Side-chain swaps in a nanobody against an acyl carrier protein

The nanobody covered a mostly helical surface of an acyl carrier protein from Prevotellaceae. On one helix, leucine and valine side chains lay among serines and threonines, and the patch continued across a neighbouring stretch bearing an aspartate, a proline, two phenylalanines and two lysines. All structures and binding effects described here came from structure prediction, and none was measured at the bench.

Target sequence: MERKELTEKVKECIKSSLSDVKAVDELNDDTPLIAEDGETGLFDNSLCVLEVTSGLVTEFEVDPAIFKKESFKNVATLVDTIEEALGKK

Starting nanobody: EVQLVESGGGLVQAGGSLGLSCSASGLIVSIAISGWYRQAPGKQREFVARIFINGRTGYADTVKGRFTISRDNAKNTVYLQMNSLKPEDTAVYYCSSFDPDLDTYWGQGTLVTVSS

Predicted complex (target, then binder):
Amino acid sequence: MERKELTEKVKECIKSSLSDVKAVDELNDDTPLIAEDGETGLFDNSLCVLEVTSGLVTEFEVDPAIFKKESFKNVATLVDTIEEALGKK
Amino acid sequence: EVQLVESGGGLVQAGGSLGLSCSASGLIVSIAISGWYRQAPGKQREFVARIFINGRTGYADTVKGRFTISRDNAKNTVYLQMNSLKPEDTAVYYCSSFDPDLDTYWGQGTLVTVSS
Repeated sequence: MERKELTEKVKECIKSSLSDVKAVDELNDDTPLIAEDGETGLFDNSLCVLEVTSGLVTEFEVDPAIFKKESFKNVATLVDTIEEALGKK
Repeated sequence: EVQLVESGGGLVQAGGSLGLSCSASGLIVSIAISGWYRQAPGKQREFVARIFINGRTGYADTVKGRFTISRDNAKNTVYLQMNSLKPEDTAVYYCSSFDPDLDTYWGQGTLVTVSS
């Protein structure tokens, strides 16, 4: 899967997973997800994190254990984490 | 401090049933993604079953229809009911939970041996 296509699928999964939780504006590669201040990122509470992780696990058939705090810095780092997992098969 | 403790493993004849339990402390299973994995001798650990916070479940194709994952929030415990067991199900079974702090925890494993 091309990285550009993977990025769009990840963005759609984020939007879908949060559709009943909060409004999600247009996502860019540098959109912050979990910020150290806990307020400026899109995932500003545990429910957001768990809902999106659940959606990603389901969509990409990956193990939740692949996700670390660094994975959720922004959209690009989240895509990096998933791309690496898919490359390892 | 988080601990996951599996129990219920043992020796069972093919066609039989066995129930596994995973008791959690320091982690709340109702707000975690919990699952069961297994590792047979000489093989890589493989996914068996998962339960999400909303109660939705997923299974590996090899166990679908025979195994059931469930959760008791009051007891903070995750279960794996294994029916119609086959020798190929012989493995060490591990409980796993992924919590909101992005940490994954594993139990010590419980051995299930299925004899023909």

Residues are numbered sequentially along each chain, without an antibody numbering scheme. Every swap was in the binder, and each mutant was built on and compared with the incumbent, the best design up to that point. The starting design reached the target through all three CDR loops and framework Tyr37, which hydrogen-bonded to target Asp63.

The first mutant was F98G/T104V, in CDR3. Phe98 had lain against target Leu50, Thr53, Pro64 and Phe67, and Thr104 against target Ala65. Computed against the incumbent, the pair was strongly negative for binding. No reliable pose emerged. Losing a ring that bridged both parts of the patch was a plausible cause, though this mutant could not separate the swaps.

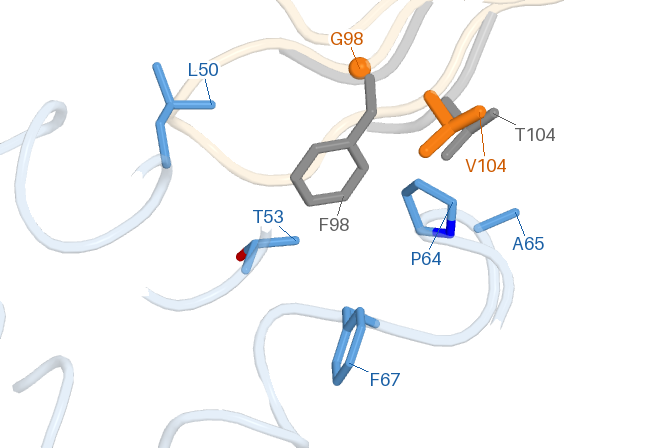
F98G/T104V laid onto the earlier pose near target Leu50, Thr53, Pro64, Ala65 and Phe67, with old side chains gray, new ones orange and target residues blue. Dashes in these pictures mark polar contacts in a single prediction; the text follows the consensus of the predictions, so the two can differ.

D99N neutralized a CDR3 aspartate that only grazed target Leu50. The binder bearing it was predicted to engage the target about as tightly as the incumbent, which stayed. Asn99 made no lasting contact. Binder Arg50 gained a salt bridge to target Asp63 while CDR3 lost contacts with target Leu50 and Lys68, changes that may have offset each other.

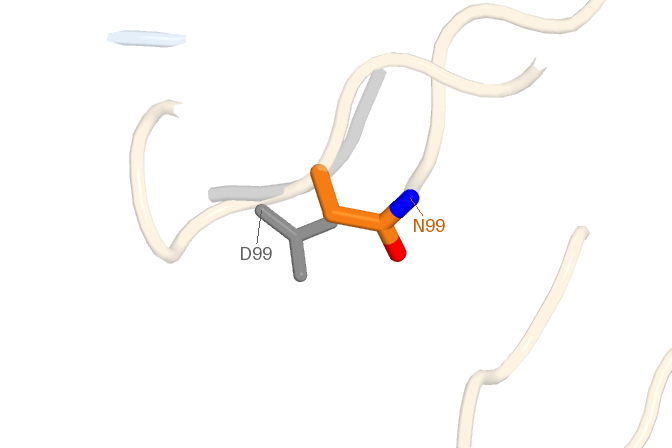
D99N, with no target residue near enough to draw.

I33E/P100T/D101E altered CDR1 Ile33, which rested on target Thr53 and Ser54, CDR3 Pro100, which met target Ser46 and Leu50, and Asp101, which brushed target Lys69. This binder was a much weaker predicted hit than the incumbent. Thr100 kept the proline's partners and Glu101 found none. Glu33 touched target Leu50 and hydrogen-bonded to Ser54, but sat close to target Glu51. The pose shifted, and binder Tyr37 lost its hydrogen bond to target Asp63. Repulsion between the glutamates may have contributed.

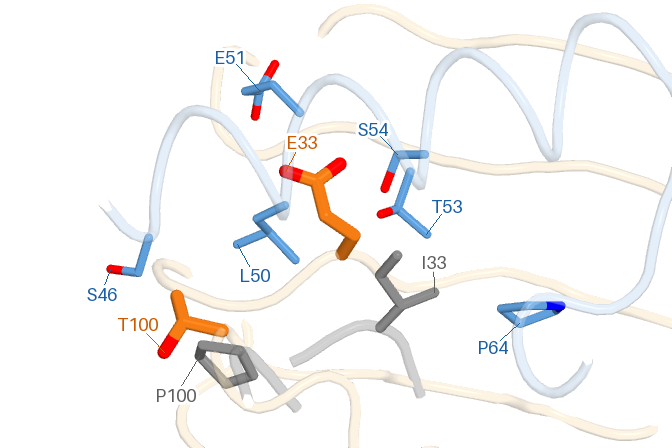
I33E and P100T among target Ser46, Leu50, Glu51, Thr53 and Ser54.

In I31V/D101T/L102A, CDR1 Ile31 and CDR3 Asp101 had only skimmed target Leu50 and Lys69, respectively, whereas Leu102 had nestled among target Val49, Lys68, Lys69 and Phe72. Modelling suggested that the combination greatly loosened binding relative to the incumbent. The binder could not be placed with confidence, and no single swap could be blamed.

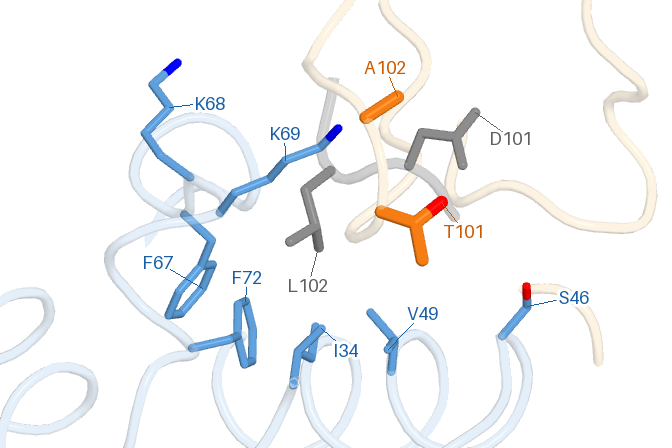
L102A and D101T laid onto the earlier pose near target Val49, Lys68, Lys69 and Phe72.

R50H replaced the CDR2 arginine that lay across target Val57 and Pro64. The computed effect, versus the incumbent, was sharply negative for binding, and the pose became uncertain. Histidine is shorter and mostly neutral, so it probably could not match arginine's reach or complement the nearby target Asp63.

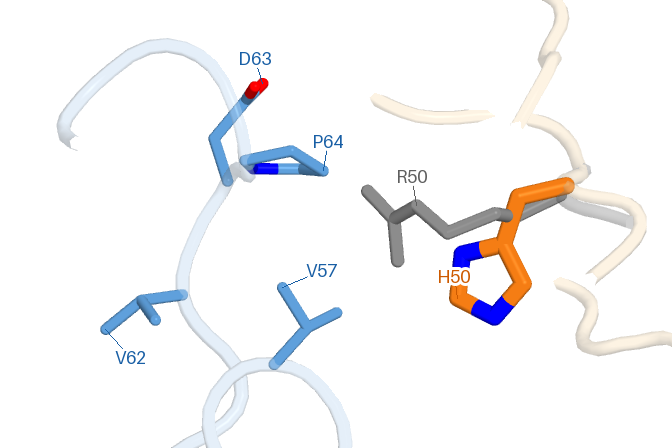
R50H laid onto the earlier pose beside target Val57, Asp63 and Pro64.

L102W enlarged the CDR3 side chain seated among target Val49, Lys68, Lys69 and Phe72. The binder bearing it was expected to hold the target far less tightly than the incumbent. It had no dependable pose, perhaps because tryptophan's double ring was too bulky for the site.

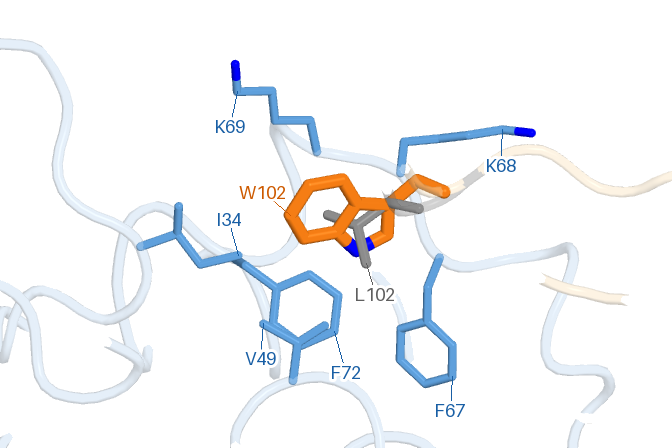
L102W with target Ile34, Val49, Phe67, Lys68, Lys69 and Phe72.

I31W/R50F/T104W put aromatic rings into all three loops. Ile31 had been at the edge of target Leu50, Arg50 on target Val57 and Pro64, and Thr104 on target Ala65. The mutant was a far weaker hit than the incumbent in the prediction, with no settled placement. Added bulk or the missing arginine could each have been responsible.

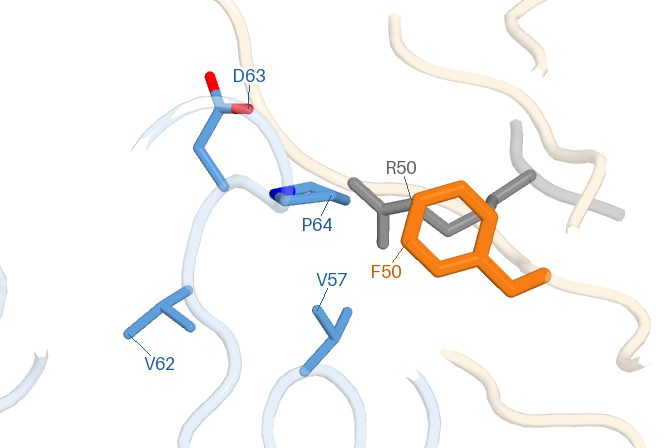
R50F near target Val57, Val62, Asp63 and Pro64.

F52N/R56T changed CDR2 Phe52, which covered target Ser54 and Val57, and Arg56, which had no stable partner. The modelled complex pointed to much looser binding than the incumbent's. Asn52 hydrogen-bonded to target Ser54 but did not reach Val57, Thr56 stayed uninvolved, and CDR3 lost contacts with target Ser46 and Phe67. A polar amide may have been a poor substitute for a hydrophobic side chain here, although the second swap clouded that reading.

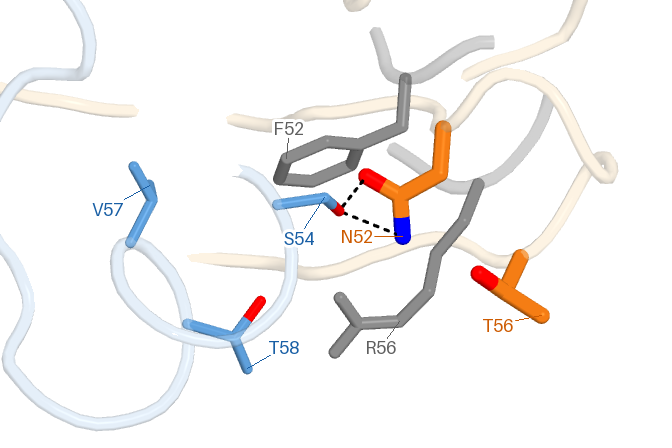
F52N/R56T beside target Ser54, Val57 and Thr58.

D101T/L102W combined two CDR3 swaps, at the aspartate brushing target Lys69 and the leucine among target Val49, Lys68, Lys69 and Phe72. Computed against the incumbent, it was heavily negative for binding. The pose was again unresolved, so Thr101 did not appear to rescue the tryptophan.

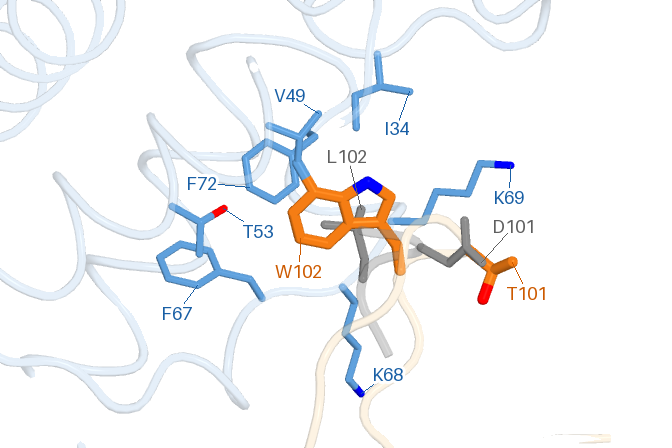
L102W and D101T near target Val49, Phe67, Lys68, Lys69 and Phe72.

R50F was then made alone, replacing the arginine over target Val57 and Pro64. This binder was predicted to engage far less tightly than the incumbent and found no convincing pose. Phenylalanine could in principle suit those two nonpolar residues, so hydrophobicity alone seemed insufficient.

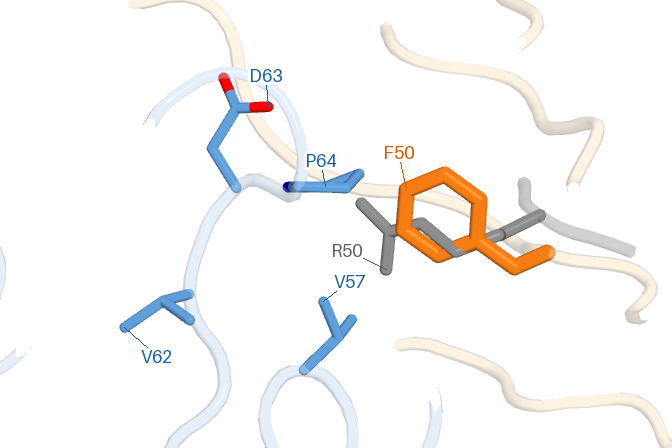
R50F with target Val57, Val62, Asp63 and Pro64.

R50K/F98D changed that same arginine along with the ring contacting target Leu50, Thr53, Pro64 and Phe67. The result was a much weaker computed hit than the incumbent, without a trustworthy pose. Burying a carboxylate against largely nonpolar residues would be costly, but the lysine could also have contributed.

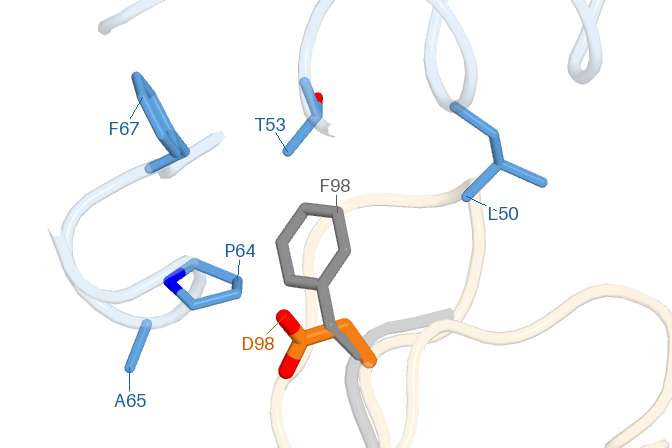
F98D laid onto the earlier pose near target Leu50, Thr53, Pro64 and Phe67.

F98G by itself removed the ring from target Leu50, Thr53, Pro64 and Phe67. Modelling suggested that it loosened binding greatly compared with the incumbent. No firm pose remained. This swap was therefore enough to account for the first mutant's result, probably by leaving a gap and making CDR3 more flexible.

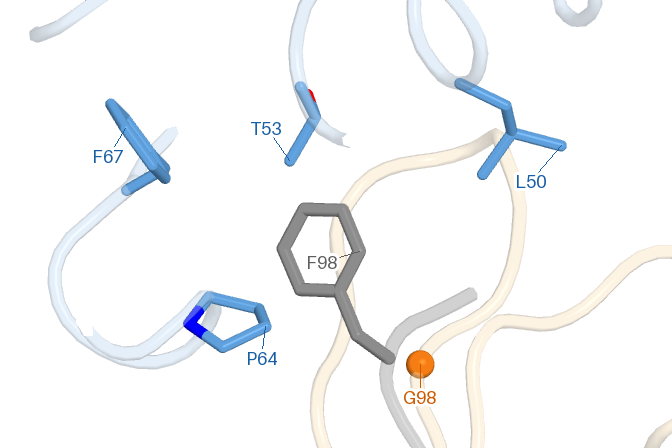
F98G laid onto the earlier pose beside target Leu50, Thr53, Pro64 and Phe67.

P100A/L102F replaced the proline on target Ser46 and Leu50 and the leucine among target Val49, Lys68, Lys69 and Phe72. Computed against the incumbent, the pair was positive for binding, and it became the new incumbent. Ala100 kept the proline's contacts, while Phe102 kept the leucine's and added target Ile34 and Phe67. Binder Arg50 formed a salt bridge with target Asp63, though binder Phe98 slipped off target Leu50 and Phe67. Either fuller packing or a freer backbone might have helped.

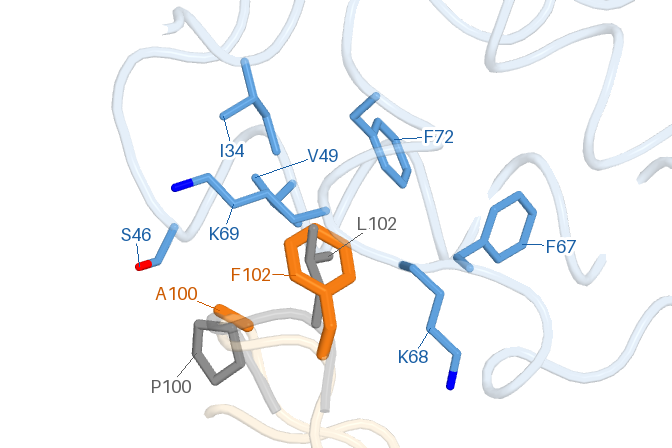
L102F and P100A among target Ile34, Ser46, Val49, Phe67, Lys68 and Phe72.

R50K kept the charge of the arginine, which now paired with target Asp63 as well as touching Val57 and Pro64. The binder bearing it was predicted to hold the target far less tightly than the incumbent, and its placement was unclear. Charge alone seemed insufficient too, suggesting that arginine's length and flat guanidinium group mattered.

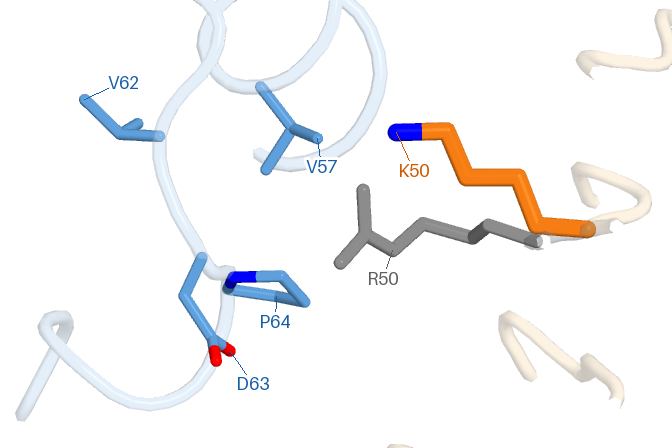
R50K beside target Val57, Val62, Asp63 and Pro64.

R50W/F52L/D99P changed that arginine, the phenylalanine on target Ser54 and Val57, and the aspartate grazing target Leu50. It was a far weaker modelled hit than the incumbent. Trp50 still covered target Val57 and Pro64 but could form no salt bridge, Leu52 touched only target Ser54, and Pro99 remained marginal. Binder Phe98 lost target Pro64 and Ala65. Given the earlier single swaps, removing the arginine was the likeliest cause.

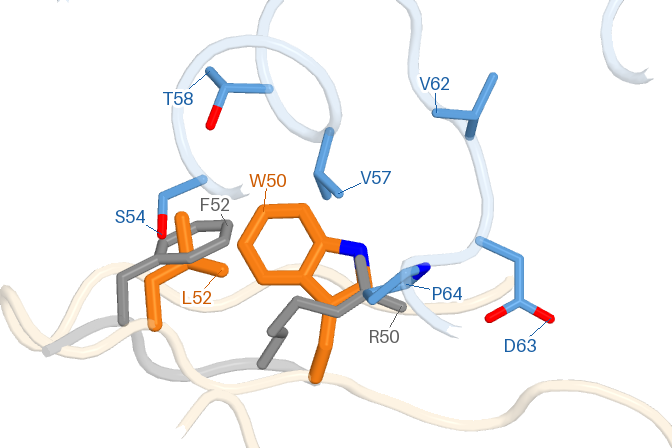
R50W and F52L near target Ser54, Val57, Asp63 and Pro64.

F52V shrank the side chain covering target Ser54 and Val57. The modelled complex suggested tighter binding than the incumbent's, and Val52 was carried forward. It touched only target Ser54, but the backbone of binder Ile53 gained a hydrogen bond to that serine, perhaps because the smaller residue let CDR2 approach. Binder Arg50 lost its salt bridge and its contact with target Pro64, so neither appeared indispensable.

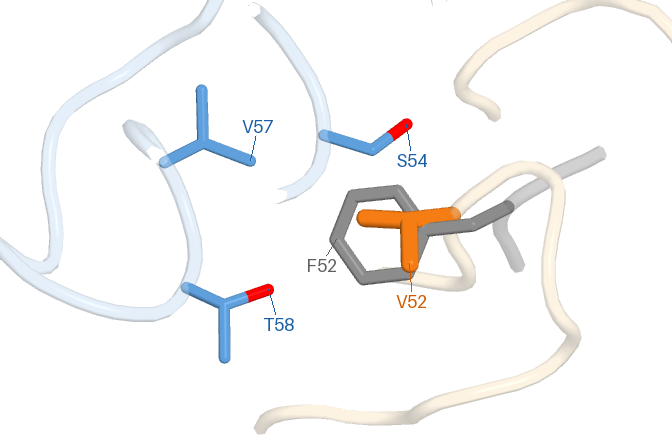
F52V with target Ser54, Val57 and Thr58.

G58D/F102A altered a CDR2 glycine with no regular contact and the ring lying among target Ile34, Val49, Phe67, Lys68, Lys69 and Phe72. The computed outcome was flat for binding, and the incumbent stayed. Asp58 hydrogen-bonded to target Thr58, Ala102 retained only target Lys68 and Phe72, and the backbone hydrogen bond to target Ser54 disappeared. Gains may have balanced losses, but a large residue at binder position 102 seemed unnecessary.

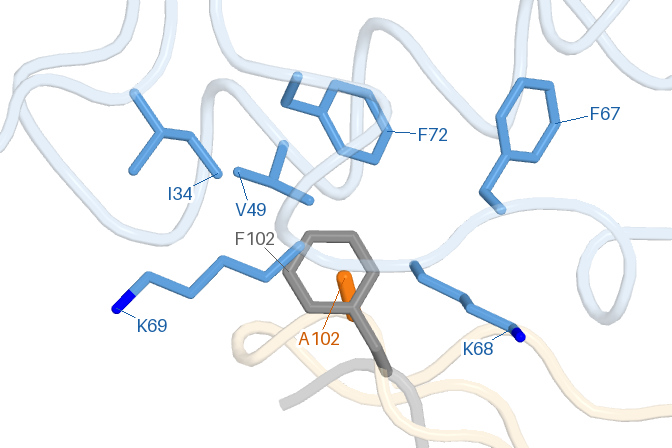
F102A near target Ile34, Val49, Phe67, Lys68, Lys69 and Phe72.

I28L/V52F/F102A changed a CDR1 isoleucine with no stable contact, the valine on target Ser54, and that same six-partner ring. The binder bearing these swaps was predicted to engage more tightly than the incumbent, and replaced it. Leu28 stayed off the target, Phe52 regained target Val57, and Ala102 touched target Lys68 and Phe72. Binder Arg50 recovered its salt bridge, binder Ile33 reached target Leu50, and the backbone hydrogen bond to target Ser54 was lost. The contacts did not readily explain why undoing a favorable swap was part of a gain; the positions may have been interdependent.

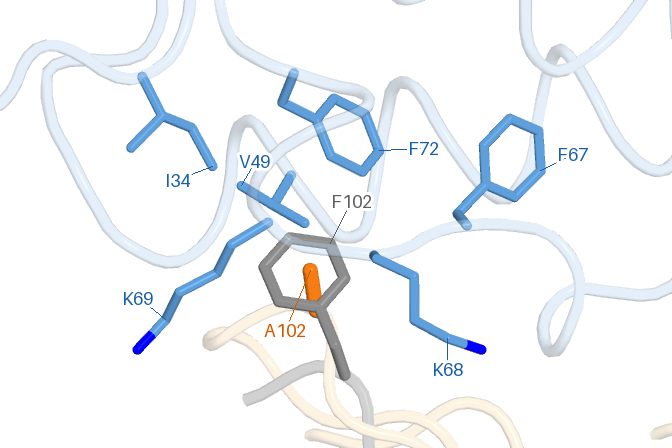
F102A with target Val49, Lys68, Lys69 and Phe72.

That mutant was the overall best. It differed from the start by I28L/P100A/L102A and was predicted to bind far better, with a confidently modelled interface.

Final nanobody: EVQLVESGGGLVQAGGSLGLSCSASGLLVSIAISGWYRQAPGKQREFVARIFINGRTGYADTVKGRFTISRDNAKNTVYLQMNSLKPEDTAVYYCSSFDADADTYWGQGTLVTVSS

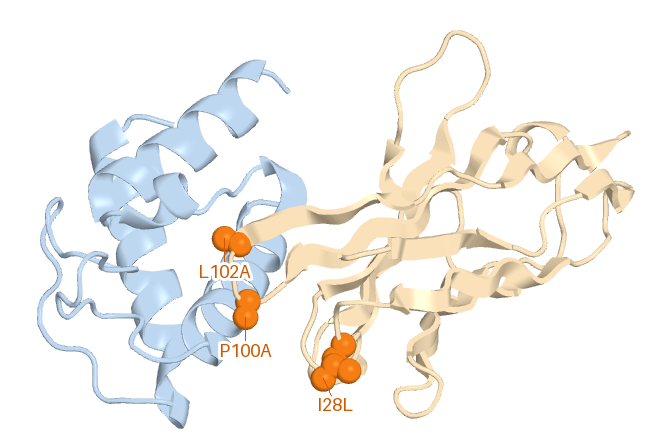
The whole final complex, with the target pale blue, the binder pale orange and side chains that differ from the start as orange spheres.

For this target, the predictions favored two binder residues above all: Arg50, lying over target Val57 and Pro64 within reach of Asp63, and Phe98, spanning target Val49, Leu50, Thr53, Pro64 and Phe67. Every mutant replacing either fared far worse in the models. Around them, the best design kept binder Ile33 and Ile53 on target Leu50, and binder Tyr37 hydrogen-bonded to target Asp63. Binder position 52 suited phenylalanine or valine against target Ser54, depending on context. Alanine sufficed at binder position 100, facing target Ser46 and Leu50, and at 102, facing target Lys68 and Phe72, where leucine and phenylalanine also fitted.

The predictions argued against tryptophan at binder position 102, glycine at 98, and even lysine at 50. Less certainly, since these swaps came with others, they disfavored aspartate at 98, asparagine at 52, and an acidic residue at 33 beside target Glu51.